# Mutating a nanobody against a VRR-Nuc domain protein

The nanobody covers a mostly helical surface of its target, a VRR-Nuc domain protein, where aromatic and aliphatic side chains lie beside charged ones. Every structure and binding outcome here is computed, not measured.

Target sequence: MNMITADLTRAEQAREKFILAWSEKELQDHIVGVARALGFMAYHTHDSRRSEPGYPDLHLVHPVRGVSLFRELKSHKGRISPDQRKWGAALTAAGFDFDYWRPADVVSGRFLAELQGKGTR

Starting nanobody: QVQLQESGGGLVQAGGSLRLSCAASRSIDSFLFMNWYRQPPGMQRELVATITRFGSTFYADSVKGRFTISRDRARNTVYLQMNSLKPEDTGVYYCNASLGLRGSDGNEDYWGQGTQVTVSS

A model of the two together, with the target as the first chain:
Amino acid sequence: MNMITADLTRAEQAREKFILAWSEKELQDHIVGVARALGFMAYHTHDSRRSEPGYPDLHLVHPVRGVSLFRELKSHKGRISPDQRKWGAALTAAGFDFDYWRPADVVSGRFLAELQGKGTR
Amino acid sequence: QVQLQESGGGLVQAGGSLRLSCAASRSIDSFLFMNWYRQPPGMQRELVATITRFGSTFYADSVKGRFTISRDRARNTVYLQMNSLKPEDTGVYYCNASLGLRGSDGNEDYWGQGTQVTVSS
């Protein structure tokens, strides 16, 4: 699709694959750490069995900027459950900023752009 | 405006060790990735090691087991401990700080001026 392949060296390609292989927990640790460094308060569910099925893993609030983000974190190939889709649609329809983040969003820079308010909806 | 200053390079015999330092002019926690690259004589610059915001480390195959990337947050410094050095490790070593892996329009990719490492047989 993209006519221009990234001019990544072998080691840089391997680094991308290393990040893509992050578990959901590794992804969460990275995202929460970055968000807090940027001034967000971060809430994540500790035990999903005690939460409403499909409720987003992560709620980020920047009290100074007045920004609220709901994000469902998935591993690279993690499936989105019907309950997660239902919650996501409901939050979006209610006007909240909801999306999914995967390790690919770290590689591309999309997650950071959304934290900074520069991403597309 | 971030300045990165490498130090610790020099001439060393094969089998020897060097420790490179990269001092940053602002908190290294401002970046998602801190990297070491090297440019061997007459060759293109290549990735050597990466340390992520949450402390995960990646190494190019050519240096695994011999090099260790680390950081000192209090001193805003990233290190590269290079052991069992080989003549093929000869080159200019660059510190790099980034918010992405693929160079975004945000221009958050910063480079030091480099430090020469020469490994003699």

Numbering is sequential along each chain, not an antibody scheme. Mutations are always in the nanobody, and each variant is built on the running best.

## D29R, T50G, T52V and S56T

In CDR2, Thr50 hydrogen-bonds to target Arg15, while Thr52 and Ser56 graze target Trp22. CDR1's Asp29 has no stable contact. Predicted call: far worse. No reliable binding mode emerges, possibly because glycine removes a partner for Arg15.

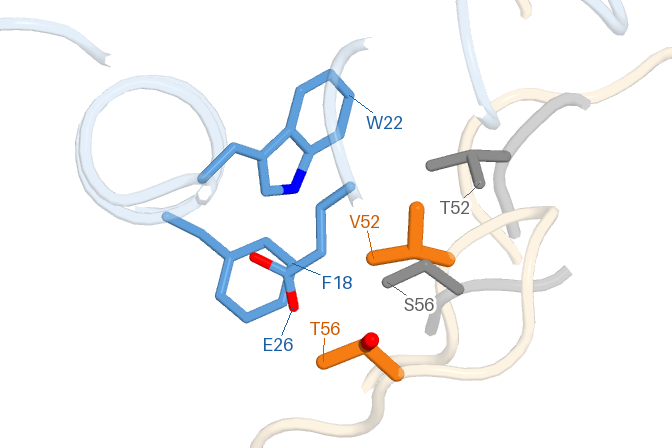
S56T and T52V near target Phe18 and Trp22, with old side chains gray, new ones orange and target residues blue. Here and below, any dashes link polar atoms that lie close in one sampled model; only those that persist from model to model count as bonds in the text.

## R53S, F54S and D105E

CDR2's Arg53 brushes target Gly33, Val34 and Ala37, and Phe54 rests against target Trp22 and His30. CDR3's Asp105 has no regular partner. The three together: a better predicted binder, and the new running best.

Ser53 hydrogen-bonds to both backbone and side chain of target His30, Ser54 meets target Asp29, and Glu105 stays unengaged. Small polar residues probably fit this helix more closely.

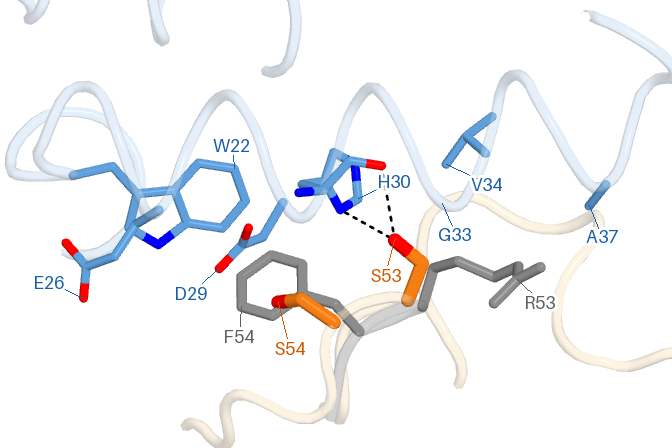
R53S and F54S beside target Trp22, Asp29 and His30.

## S56N, F58G, L99F and G106N

CDR2's Phe58 covers target Ala14, Arg15 and Phe18, the last also grazed by Ser56. In CDR3, Leu99 contacts target Leu112 and Gly106 is free. According to the prediction, this variant binds far worse than the running best. It cannot be placed with confidence, plausibly because glycine leaves the patch under the ring uncovered.

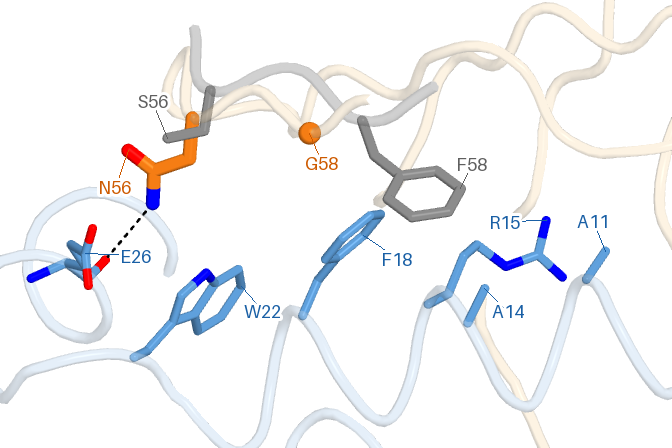
F58G and S56N near target Ala14, Arg15 and Phe18.

## S53F, T57F and F58I

These mutations replace the serine bonded to target His30, a threonine skimming target Phe18, and the Phe58 ring. With them, the modelled complex seems much more loosely bound.

Phe53 lies against target Gly33 and Val34, Phe57 finds no partner, and Ile58 misses target Ala14. The extra hydrophobic bulk apparently cannot repay the lost hydrogen bonds.

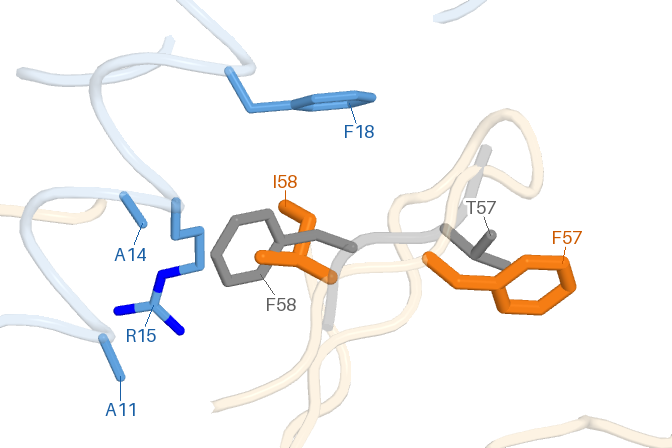
F58I and T57F by target Ala14, Arg15 and Phe18.

## S54K, F58R, R102P and N107V

Ser54 touches target Asp29, Phe58 covers its patch, CDR3's Arg102 forms a salt bridge with target Glu16, and Asn107 is free. With all four tried, binding drops sharply, per the model. No dependable placement results. One suspect is Arg58, which would put positive charge beside target Arg15.

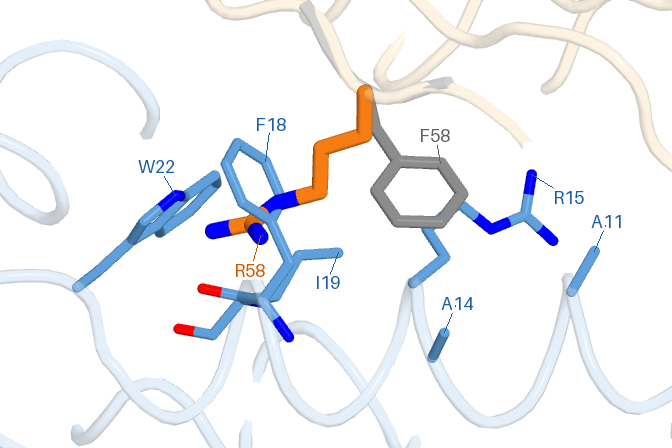
F58R overlaid on the earlier pose, near target Arg15 and Phe18.

## S30A, F33Y, T52V and N107I

In CDR1, Ser30 grazes target Ala37 and Leu38, and Phe33 sits among target Ile19, His30 and Val106. Thr52 leans on target Trp22, while Asn107 is free. Effect on the target: probable large impairment.

The nanobody shifts. Tyr33 contacts target Arg15 and Ile19, and Val52 only skims Trp22. The added hydroxyl may suit the largely nonpolar site poorly.

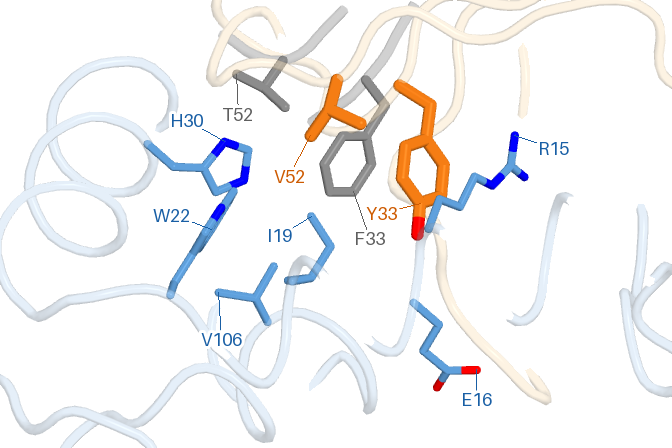
F33Y and T52V among target Ile19, Trp22 and His30.

## L32K, F33W and N35H

Next to Phe33, Leu32 nestles against target Val34, Phe111 and Leu112, while Asn35 hydrogen-bonds to target Arg15. The computed call on these CDR1 mutations: far worse. No convincing complex forms. Lysine would bring charge into a hydrophobic site, and the larger residues at 33 and 35 may crowd the interface.

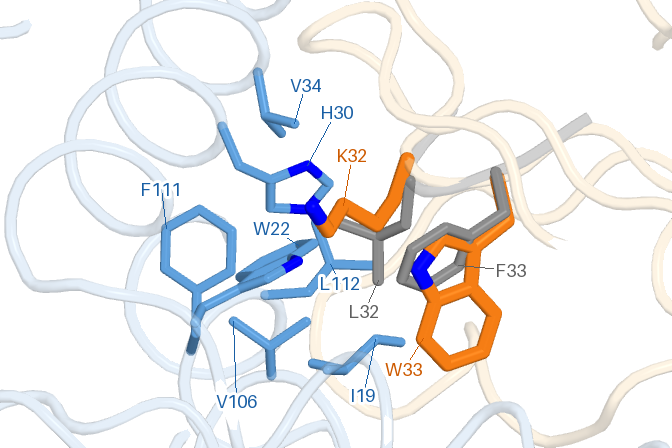
L32K and F33W overlaid on the earlier pose, near target Ile19, Val34 and Leu112.

## S54R, T57L, F58D and L101Q

Ser54 meets target Asp29, and Thr57 and Phe58 adjoin target Phe18. CDR3's Leu101 reaches target Arg15, Glu16, Ile19 and Val107. This set: a much worse predicted binder. Its position is unresolved, probably because two hydrophobic anchors turn polar at once.

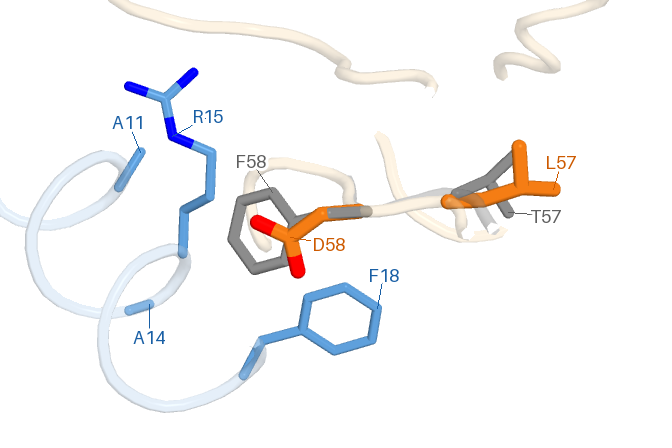
F58D and T57L overlaid on the earlier pose, by target Arg15 and Phe18.

## F33V, F58N, L99R and L101P

Phe33 and Leu101 share target Ile19, Phe58 covers target Phe18, and Leu99 meets target Leu112. The prediction has this variant binding far worse than the running best. It finds no trustworthy orientation, likely because so much nonpolar contact surface disappears together.

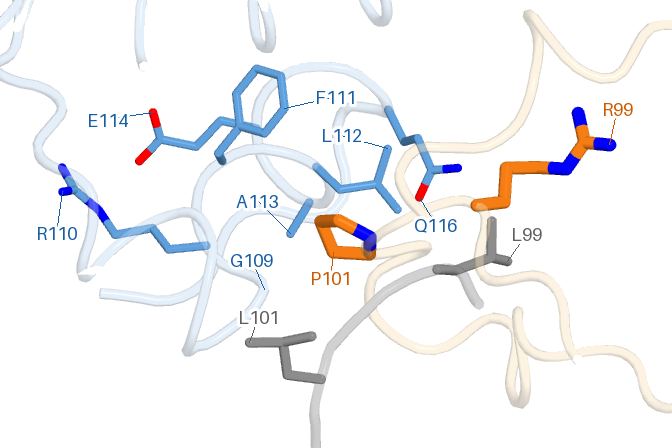
L101P and L99R overlaid on the earlier pose, with target Leu112 and Ala113.

## S53T, F58Y and G106N

Ser53 bonds to target His30, Phe58 lies over target Ala14, Arg15 and Phe18, and Gly106 is free. After these mutations, the predicted complex seems far more loosely bound.

Tyr58 keeps the ring's contacts, but Thr53 trades its hydrogen bonds for packing against target Gly33 and Val34. Phe33 also loses target His30. Even one extra methyl at 53 may be too much.

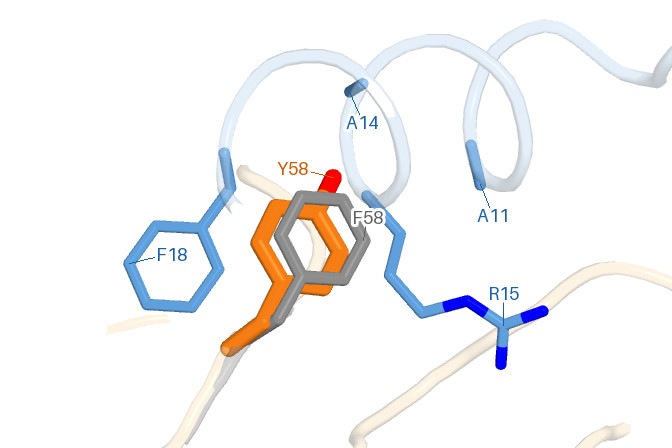
F58Y against target Ala14, Arg15 and Phe18.

## D29S, T52S, R102P and E108R

The nanobody's Asp29 brushes target Gly33, Val34 and Ala37. Thr52 contacts target Trp22, Arg102 pairs with target Glu16, and Glu108 is free. With these tried, binding rises greatly, per the model, and all four join the running best.

Ser52 retains Trp22, Pro102 skims target Leu8, Glu12 and Arg15, and Ser29 and Arg108 lack lasting contacts. The nanobody resettles: Ile28, Phe31 and Phe33 gain target Ala37, Gly33 and Trp22, respectively. This fit apparently outweighs losing the salt bridge, some Leu32 packing and one Ser53 hydrogen bond, though no single mutation can be credited.

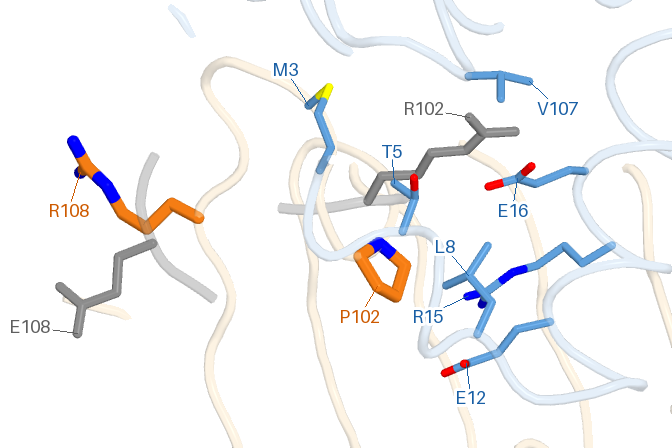
R102P and E108R, with target Glu12, Arg15 and Glu16.

## S53R, G103Y and D109E

Ser53 holds target His30 through packing and a backbone hydrogen bond, while CDR3's Gly103 and Asp109 are unengaged. These mutations on the target: probable severe impairment.

Tyr103 gains target Leu8 and Glu16, but Arg53 moves to target Gly33, and Ile28 and Phe31 lose their contacts. The long arginine may displace CDR1.

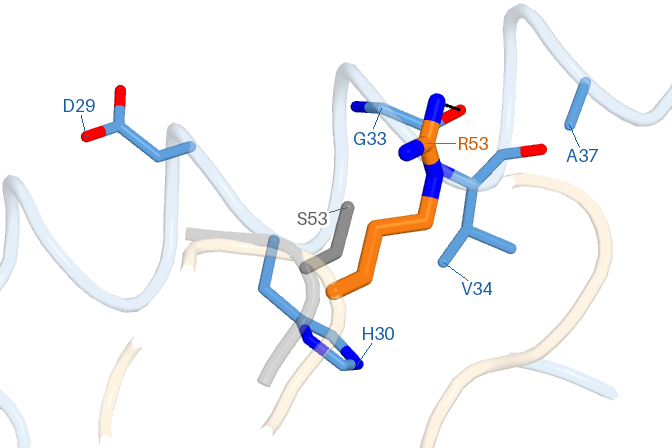
S53R near target His30 and Gly33.

## S54F, L101I and E105Y

Ser54 touches target Glu26, Asp29 and His30, and Leu101 spans target Arg15, Ile19 and Val107. Glu105 bonds to target Ser108, backbone to backbone. Predicted call: far worse.

Phe54 adds target Trp22, but Ile101 keeps only Ile19, and Tyr105 loses the backbone bond. Isoleucine branches nearer the main chain and may fill leucine's site poorly.

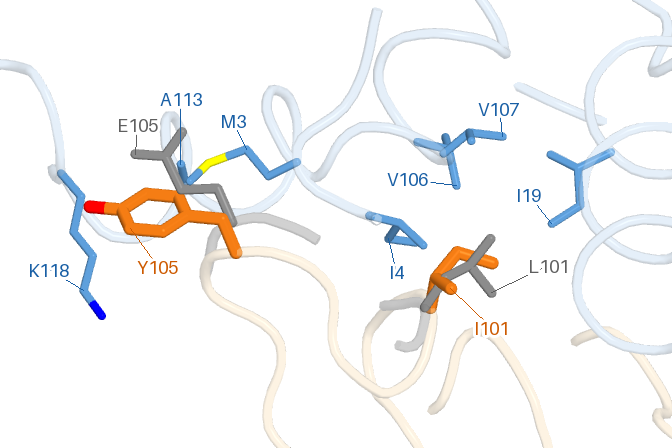
E105Y and L101I, with target Ile19, Ala113 and Lys118.

## F58L, P102R, S104Q and N107S

Phe58 occupies its usual patch and Ser104 touches target Ser108. Pro102 and Asn107 make only glancing contacts. Together: a far worse binder, as computed.

The nanobody shifts, and Leu58 reaches only target Ala11 and Ala14. Arg102 does not recover its salt bridge. Gln104 bonds to the backbone of target Val107, which seemingly cannot offset the lost aromatic packing.

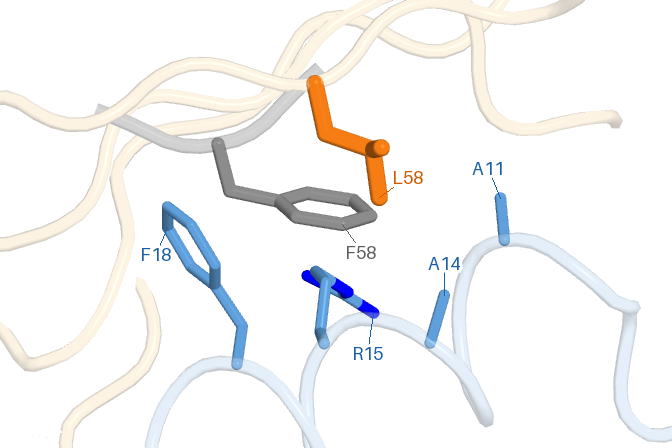
F58L beside target Ala11, Ala14 and Phe18.

## F31I, L99F and G106H

Phe31 lies on target Gly33, Leu99 meets target Leu112, and Gly106's backbone bonds to target Gln116. According to the prediction, this variant binds worse than the running best.

Ile31 moves to target Ala37 and Phe99 keeps Leu112, but the backbone bonds from nanobody positions 105 and 106 vanish. Glycine may permit the loop shape they need.

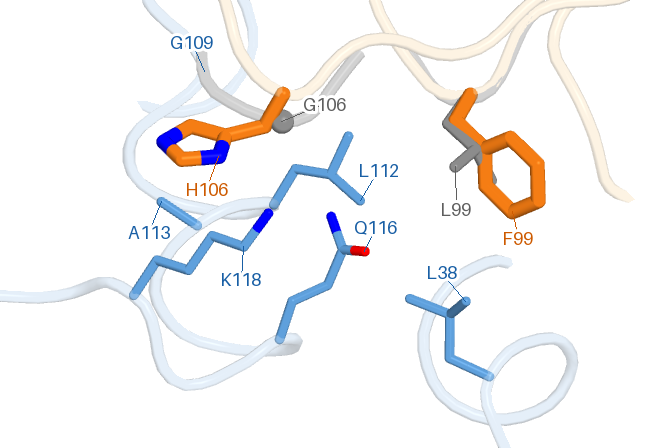
G106H and L99F near target Leu112 and Gln116.

## F31Y, S52T, P102G and G106P

Phe31, Ser52 and Gly106 engage target Gly33, Trp22 and Gln116, respectively, while Pro102 skims target Arg15. With these mutations, the modelled complex seems more loosely bound.

Gly102 gains a backbone bond to Arg15, but Tyr31 and Pro106 disengage, and Thr52 only brushes Trp22. Proline, rigid and lacking an amide hydrogen, probably substitutes poorly for glycine.

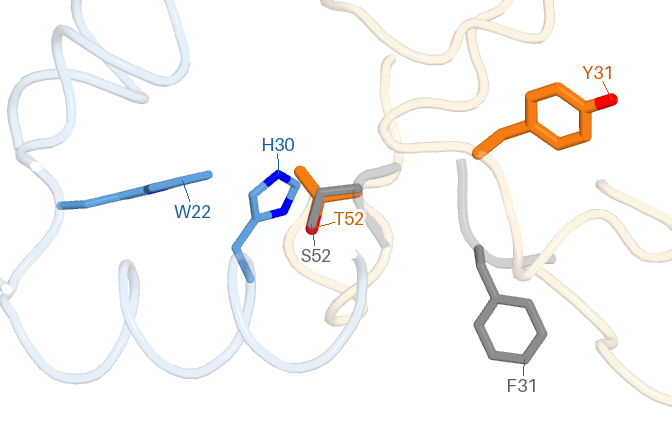
F31Y and S52T near target Trp22 and His30, with the old binder overlaid on the new pose.

## What this target wants

The best design carries D29S, T52S, R53S, F54S, R102P, D105E and E108R, and is predicted to bind far better than the start.

Final nanobody: QVQLQESGGGLVQAGGSLRLSCAASRSISSFLFMNWYRQPPGMQRELVATISSSGSTFYADSVKGRFTISRDRARNTVYLQMNSLKPEDTGVYYCNASLGLPGSEGNRDYWGQGTQVTVSS

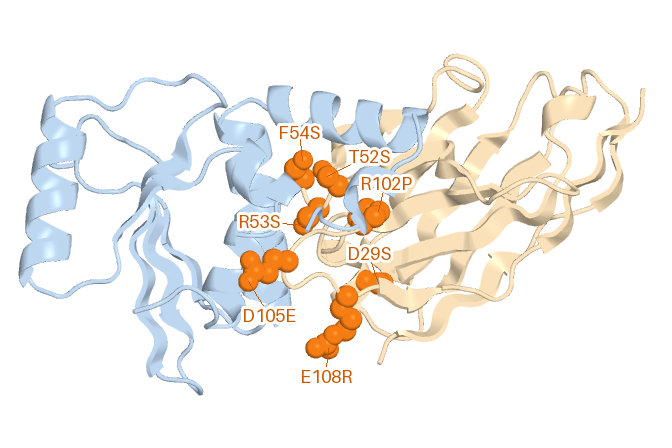
The final complex, with the target pale blue, the nanobody pale orange and changed side chains as orange spheres.

The predictions favor three hydrophobic anchors: Phe58 over target Ala14, Arg15 and Phe18; Phe33 among target Ile19, Trp22, His30 and Val106; and Leu101 against target Arg15, Ile19 and Val107. Between them, the nanobody's polar Asn35, Tyr37 and Thr50 hydrogen-bond to Arg15.

They also favor small serines at nanobody positions 52 to 54, facing target Trp22 and His30, along with Phe31 over target Gly33 and a flexible Gly106 for CDR3's backbone bonds. The salt bridge to target Glu16 appears dispensable.

Mutations always came in groups, so these preferences are inferences. They argue against enlarging position 53, putting charge into the hydrophobic contacts, or replacing the anchors, even with similar residues.